User: A binder has to repay the cost of stripping water from a surface that mixes greasy and charged groups. How does that play out for a helical minibinder against the ribosomal silencing factor RsfS?

Target: MTATNHALQLAKAAADAAEEKIAERVTAIDVSDQMPLTDVFVIASAPSERQIGAIVDEVEDRLRELGSKPIRREGERDGRWVLIDFGDIIVHIQHEDEREYYALERLWKDCPEIDLTAIESPARPGASSSPDGSDGSDGSDGSGATP

Starting binder: DREEKMYRKLFRFLVSKALRLLKRNSGDPVAAAEFLRKLDELVNSDDKVTEAKVKELLKIMKDYANQ

Folding the sequences together gives this model.
Amino acid sequence: MTATNHALQLAKAAADAAEEKIAERVTAIDVSDQMPLTDVFVIASAPSERQIGAIVDEVEDRLRELGSKPIRREGERDGRWVLIDFGDIIVHIQHEDEREYYALERLWKDCPEIDLTAIESPARPGASSSPDGSDGSDGSDGSGATP
Amino acid sequence: DREEKMYRKLFRFLVSKALRLLKRNSGDPVAAAEFLRKLDELVNSDDKVTEAKVKELLKIMKDYANQ
Repeated sequence: MTATNHALQLAKAAADAAEEKIAERVTAIDVSDQMPLTDVFVIASAPSERQIGAIVDEVEDRLRELGSKPIRREGERDGRWVLIDFGDIIVHIQHEDEREYYALERLWKDCPEIDLTAIESPARPGASSSPDGSDGSDGSDGSGATP
Repeated sequence: DREEKMYRKLFRFLVSKALRLLKRNSGDPVAAAEFLRKLDELVNSDDKVTEAKVKELLKIMKDYANQ
């Protein structure tokens, strides 16, 4: 059993989103032989909770453009560990320290890794005109005053 | 303990997928009843949630999907 083309397109879009927000070690694993209902597990990490939140936001935006919305979420969006069920794929974003300690990829060691460089990025509506300045719009995430 | 907390979150997440699989793939009521029994037993066990428990859940789901 192998991941469908639709799942691969979603996985590539999620990976592109993560890389745009400078995620670390974006990995996609074909879990279709081991997990029903889900074809691809996309894993990425980042060095801060703020960056994790930015990655999650961008992944959700990119997948929404492809008609895919979250079914279920575990963890906090700007916490250290977030798991999002998009149906055909699952996206896992975590702090890089957590990734090194737990080696989550070990769970999927018998599953083939997907070569994301071999997959063409899905077209985005109006995408090629948007190198958006890079300095995040929500730079105030560090405000500890959210009573 | 952080490792167990991670596996607990993943386990809960996968139980949700398992219940969704049950709803979708219910054409054999005997198989569905057995799947639910195994799932309930695993969910209610007192065991720590470890990699092994997560793998057991995945195996139960895969076996059911292949029926």

Expert: It depends on matching side chains to their surroundings in shape and charge. The structures and binding outcomes here are all predictions, with no measurements behind them. Each step edits the best binder so far, called the reference, and is judged against it.

User: Consider R20Y+K62E. Binder R20 rests on target I71, while K62 makes a salt bridge and a backbone hydrogen bond with target D33. Does the pair raise, lower, or preserve predicted binding?

Expert: It lowers predicted binding, so the start remains the reference. Y20 still meets target I71, but E62 leaves target D33 for Q34. Losing the charge pair is a plausible cause, though the edits are not tested separately.

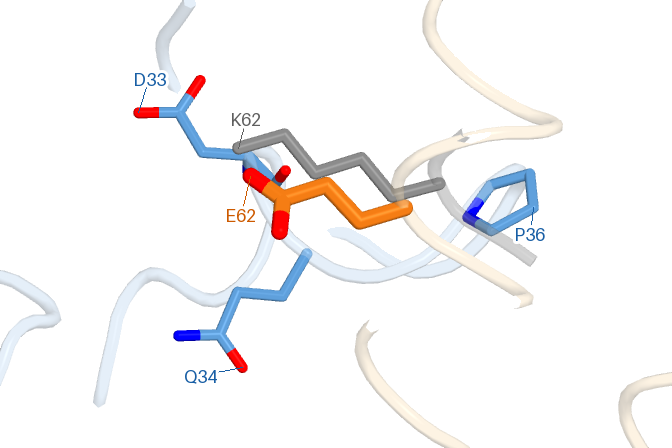
K62E near target D33, Q34 and P36, with the old side chain gray, the new one orange and target residues blue. Dashes in these pictures mark polar contacts in a single prediction; a bond that most other predictions lack is treated as absent in the text.

User: Is L10W+R20E tolerated without loss of predicted affinity? Binder L10 only grazes target W81, L83, L104 and L107, and R20 lies on target I71.

Expert: Yes, with modelled affinity about unchanged, and the reference stays. W10 presses against those grazed residues plus target F41, H92 and W108. E20 touches target L37 and pairs with R72, but sits near the target's acidic D85. Better packing and charge repulsion may cancel.

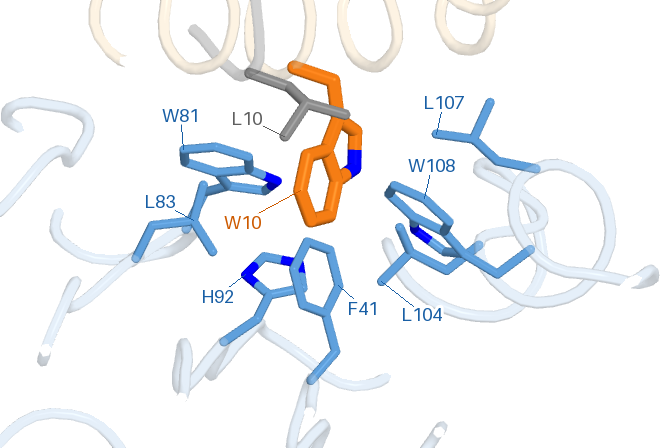
L10W among target F41, W81, L83, H92, L104, L107 and W108.

User: Briefly: L10I+L21K and binding? Binder L10 has only those glancing contacts, and L21 covers target P36 and L37.

Expert: The pair impairs predicted binding and is dropped. I10 meets target W81 and L104, and K21 stays on target P36 and L37. A charge probably suits that nonpolar loop poorly, although isoleucine's branching could also matter.

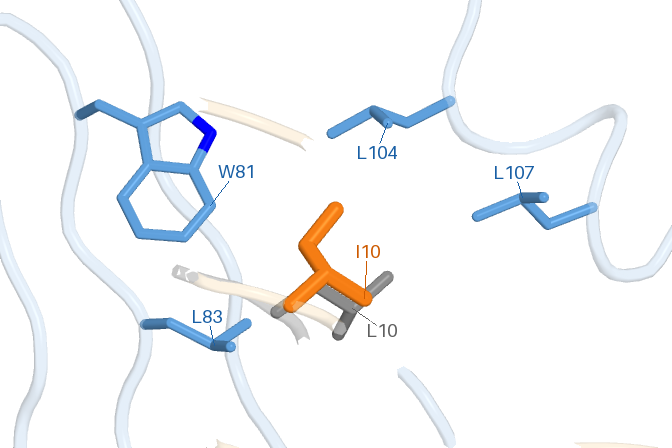
L10I beside target W81, L83, L104 and L107.

User: Consider L10A alone, trimming that loosely seated leucine in the binder's first helix. Does binding rise, fall, or hold?

Expert: It is predicted to fall, so leucine stays. A10 touches target L104, and binder R2 loses its salt bridge to target E98. A methyl group likely leaves too much of this hydrophobic patch uncovered.

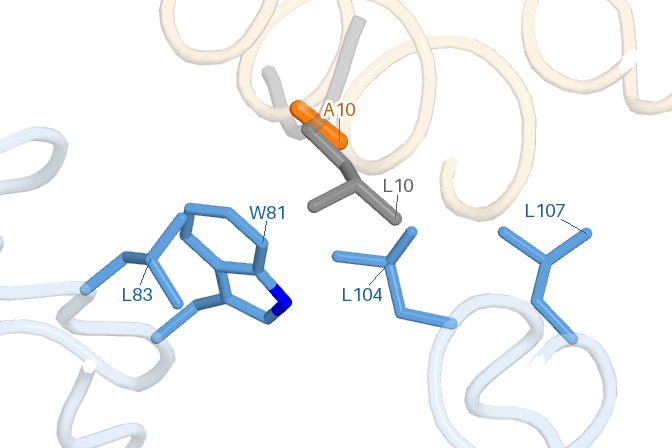
L10A with target W81, L83, L104 and L107.

User: Is F13L tolerated? Binder F13 lies across the target's strands, on E74, L83, I84, D85 and I90.

Expert: Yes, and computed affinity even improves, making this the reference. L13 keeps target L83, D85 and I90 while releasing E74 and I84, and binder L10 now settles onto target F41 and L83. The smaller side chain may let the helix seat better, so touching more residues is not always an advantage.

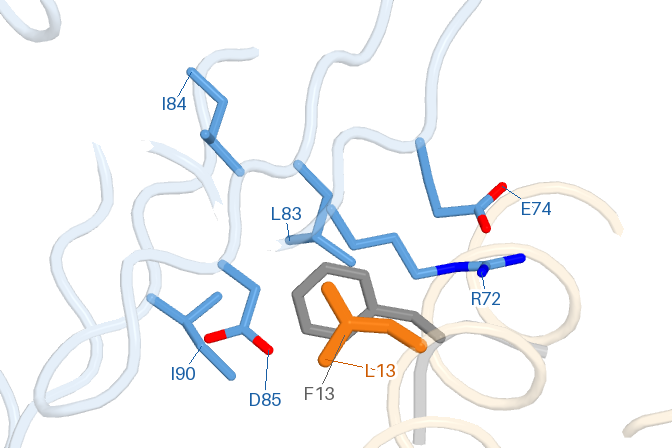
F13L against target E74, L83, I84, D85 and I90.

User: In short, L13F+R24W and binding? Binder L13 sits on target L83, D85 and I90, and R24 on target L37.

Expert: Predicted binding is greatly impaired, and neither edit is kept. F13 regains target E74 and I84, W24 stays on target L37, and binder K9 loses target E74 and G75. Undoing the previous step probably explains some of the drop, and tryptophan may add to it.

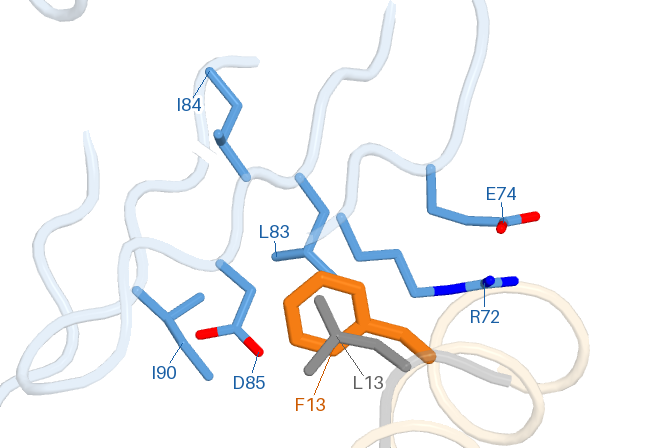
L13F against target E74, L83, I84, D85 and I90.

User: Consider L10M+K17Y. Binder L10 contacts target F41 and L83. K17 touches target L37, forms a salt bridge with D85, and hydrogen-bonds to T38 and the G87 backbone. Is binding raised, lowered, or preserved?

Expert: Sharply lowered in the prediction, so the reference stands. M10 adds target L104. Y17 lies along the target loop from M35 to T38 and makes hydrogen bonds there, but gives up D85 and G87. The likelier culprit is losing lysine's charged tip, even though binder R20 now pairs with target D85.

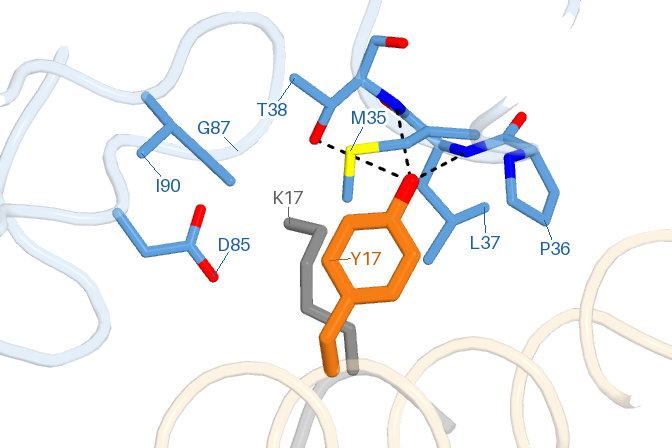
K17Y beside target M35, P36, L37, T38, D85 and G87.

User: Is K17L+A65L tolerated without loss of affinity? Binder K17 holds that same polar network, and A65, in the third helix, touches target P36.

Expert: No, predicted affinity is lost, and both edits are discarded. L17 rests on target P36 and L37, and L65 on P36. Leucine cannot replace lysine's hydrogen bonds or salt bridge, which again suggests that they matter, though bulk at 65 may contribute.

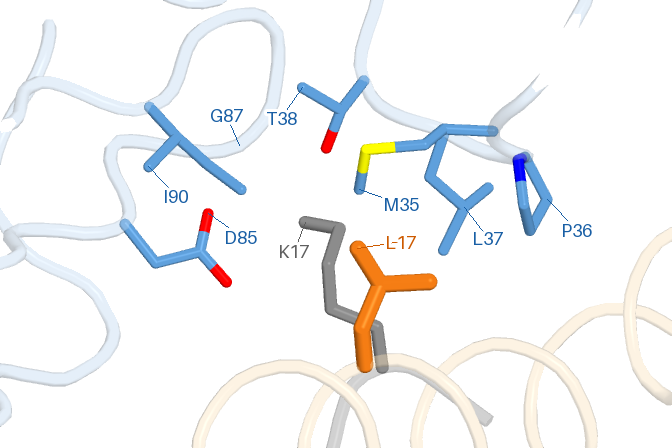
K17L beside target P36, L37, T38, D85 and G87.

User: Briefly: M6F+A65I and binding? Binder M6 lies against target H92 and L104, and A65 against target P36.

Expert: The pair impairs modelled binding, leaving the reference as it is. F6 keeps methionine's partners and adds target A103, while I65 stays on target P36. These contacts do not explain the decline.

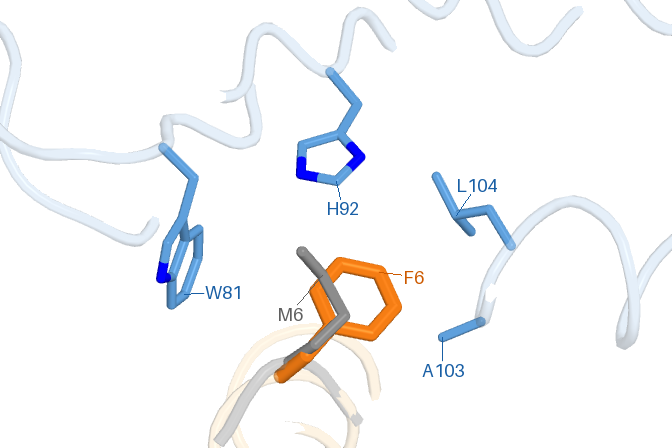
M6F near target W81, H92, A103 and L104.

User: Consider K5E+L10F. Binder K5 leans on target W81, and L10 on target F41 and L83. Does this raise, lower, or preserve binding?

Expert: It raises predicted binding, and both edits join F13L in the reference. E5 has no lasting target contact, while F10 keeps leucine's partners and adds target M35, L104, L107 and W108. A flat, nonpolar ring plausibly fills this hollow well, but its share cannot be separated from the charge reversal at 5.

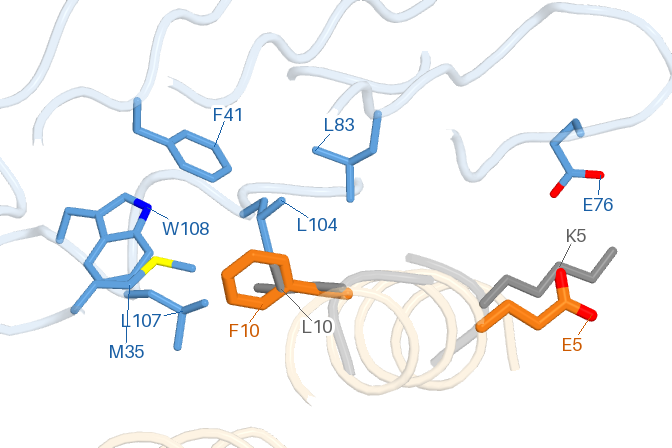
K5E+L10F with target M35, F41, E76, L83, L104, L107 and W108.

User: Is R12I+L13K tolerated? Binder R12 forms a salt bridge with target E74, and L13 contacts target L83 and D85.

Expert: No, computed affinity drops steeply, so neither is carried forward. I12 makes no steady contact, and K13 pairs with target D85 but leaves L83. The new salt bridge apparently cannot repay the loss of the old one and of the nonpolar packing.

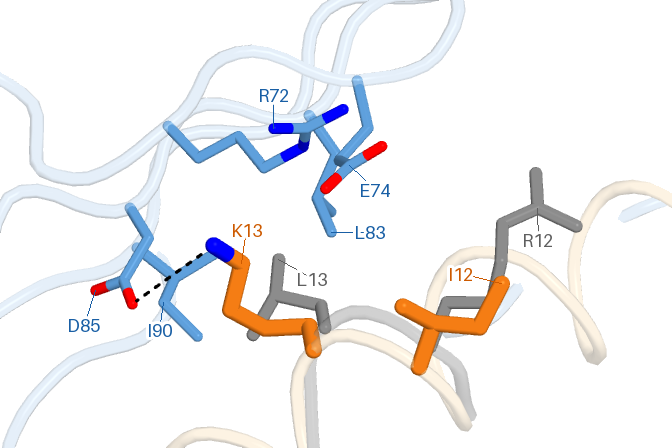
R12I+L13K near target R72, E74, L83, D85 and I90.

User: What of F10Y+L58I and binding? Binder F10 occupies the hollow just described, and L58 touches target M35 and W108.

Expert: Predicted binding is impaired, and the reference holds. I58 keeps both partners, but Y10 loses target M35 and W108. Tyrosine's hydroxyl may be unwelcome in such greasy surroundings, though the edit at 58 could share the blame.

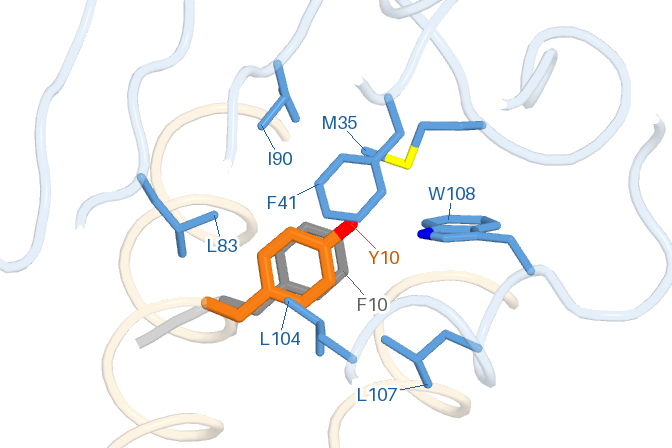
F10Y among target M35, F41, L83, L104, L107 and W108.

User: Consider L58I+M61L, both in the third helix. Binder L58 meets target M35 and W108, and M61 meets target P36. Does binding rise, fall, or hold?

Expert: It falls in the prediction, so both are set aside. The new side chains keep the same partners, while binder S16 loses target R72 and binder K17 loses target M35. Altered branching might shift how the binder sits, but the contacts offer no firm explanation.

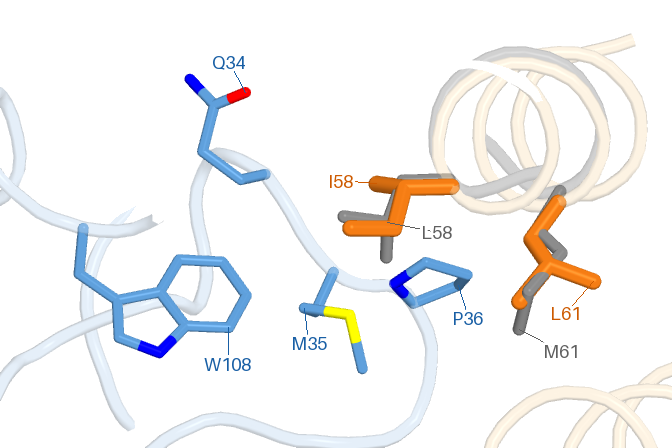
L58I+M61L beside target Q34, M35, P36 and W108.

User: Is K9L+M61F tolerated without loss of affinity? Binder K9 rests on target G75 and W81, and M61 on target P36.

Expert: Yes, with expected affinity about the same, so the reference is unchanged. L9 adds target E74 and F61 adds target L37, while binder L21 loses target P36. These positions seem to accept the replacements without net benefit.

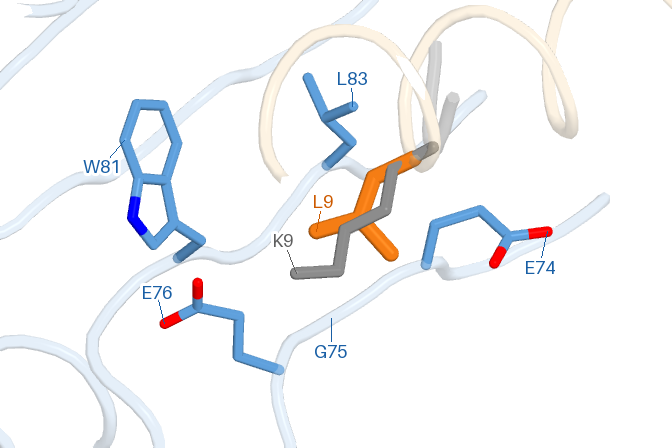
K9L near target E74, G75, E76 and W81.

User: Briefly: K9P+L14K and binding? Binder K9 touches target G75 and W81, and L14 touches target M35.

Expert: Predicted binding is severely impaired, and the pair is rejected. The binder cannot be placed reliably, so there are no new contacts to read. Proline may disrupt the first helix, and lysine may put a charge where nonpolar packing is needed.

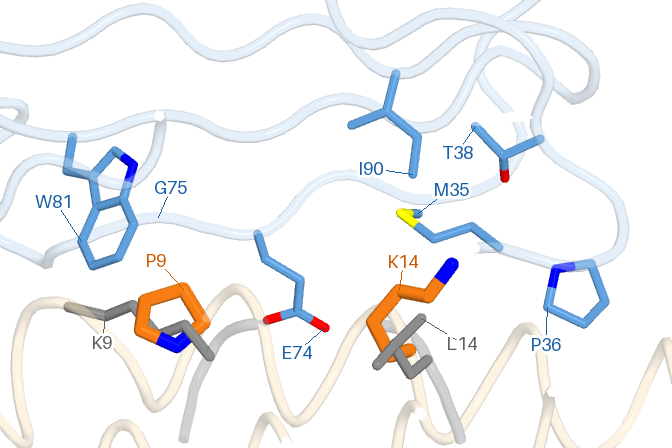
K9P+L14K with target M35, P36, E74, G75 and W81.

User: Consider K9D+D46G. Binder K9 again starts on target G75 and W81, while D46, in a binder loop, has no steady partner on the target. Is binding raised, lowered, or preserved?

Expert: Raised, by prediction, and both edits enter the reference. D9 hydrogen-bonds to target W81 despite lying against the like-charged E74, and G46 still has no steady contact. Binder R2 pairs with target E76, binder E5 meets target W81, and binder L13 regains target I90. The hydrogen bond may help seat the helix, or glycine may relax the loop.

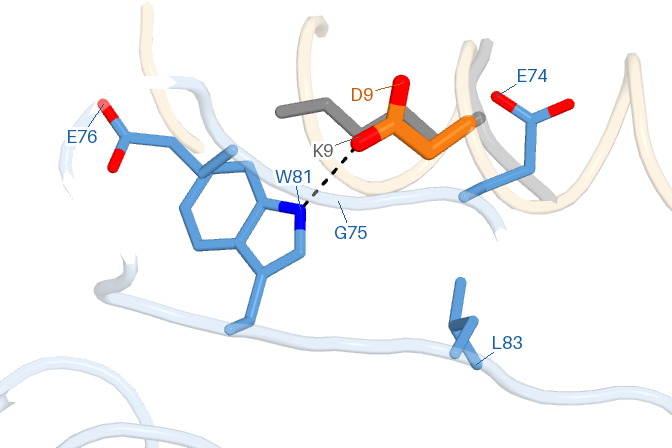
K9D near target E74, G75, E76 and W81.

User: Is M6S+F10M tolerated? Binder M6 contacts target W81, H92 and L104, and F10 spans target M35, F41, L83, L104, L107 and W108.

Expert: No, modelled affinity is lost, and the reference stays. S6 touches target W81 and Y102 but leaves H92 and L104, while M10 gives up target M35 and L107. Both edits thin the hydrophobic packing, which probably accounts for the loss.

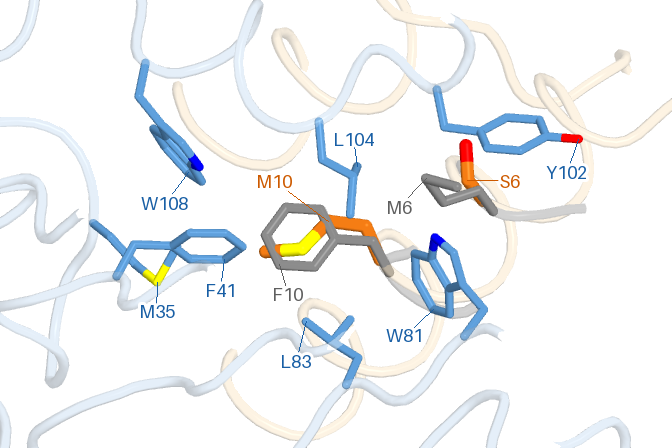
M6S+F10M among target M35, F41, W81, L83, Y102, L104 and W108.

User: In short, D9K+L13F and binding? Binder D9 touches target E74 and hydrogen-bonds to W81, and L13 sits on target L83, D85 and I90.

Expert: The pair greatly impairs predicted binding and is not kept. K9 lies on target E76 and W81 without the hydrogen bond, and F13 adds target E74. Binder K17 loses its bond to target G87, and binder L14 leaves target M35. This fits the idea that a ring at 13 unseats its neighbours, though the edit at 9 may also cost something.

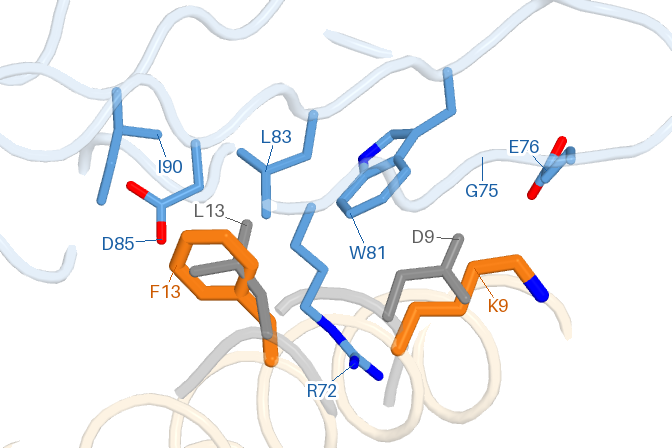
D9K+L13F with target E76, W81, L83, D85 and I90.

User: Which design comes out best overall?

Expert: The one carrying K5E+K9D+L10F+F13L+D46G. It is predicted to bind far better than the start, with a confidently modelled interface.

Its sequence: DREEEMYRDFFRLLVSKALRLLKRNSGDPVAAAEFLRKLDELVNSGDKVTEAKVKELLKIMKDYANQ

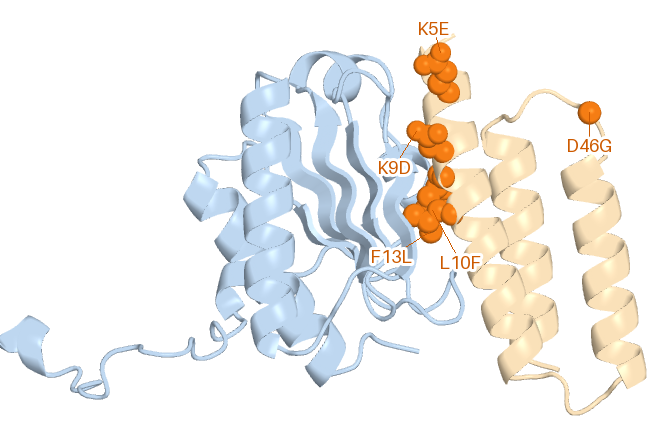
The whole final complex, with the target pale blue, the binder pale orange and side chains that differ from the start as orange spheres.

User: So what does this target want from a binder?

Expert: The predictions favor a first helix with phenylalanine at 10, filling the hollow around target F41, L83, L104 and W108, and a compact leucine at 13 against the strands. Only the advantages of leucine over phenylalanine at 13 and over alanine at 10 rest on single edits; the other preferences are inferred from pairs.

Around that core, they favor methionine at binder position 6 and well-placed polar groups: K17 for target D85, T38 and G87, R12 for target E74, D9 for target W81, and K62 for target D33. Binder L14, L21, L58, M61 and A65 give nonpolar cover to the target loop from M35 to L37.

They argue against shrinking binder position 10 or adding a hydroxyl there, putting a ring or a charge at 13, and replacing K17. Designs with lysine at 14 or 21, isoleucine at 58, more bulk at 65, or proline within the first helix are also predicted to bind less well.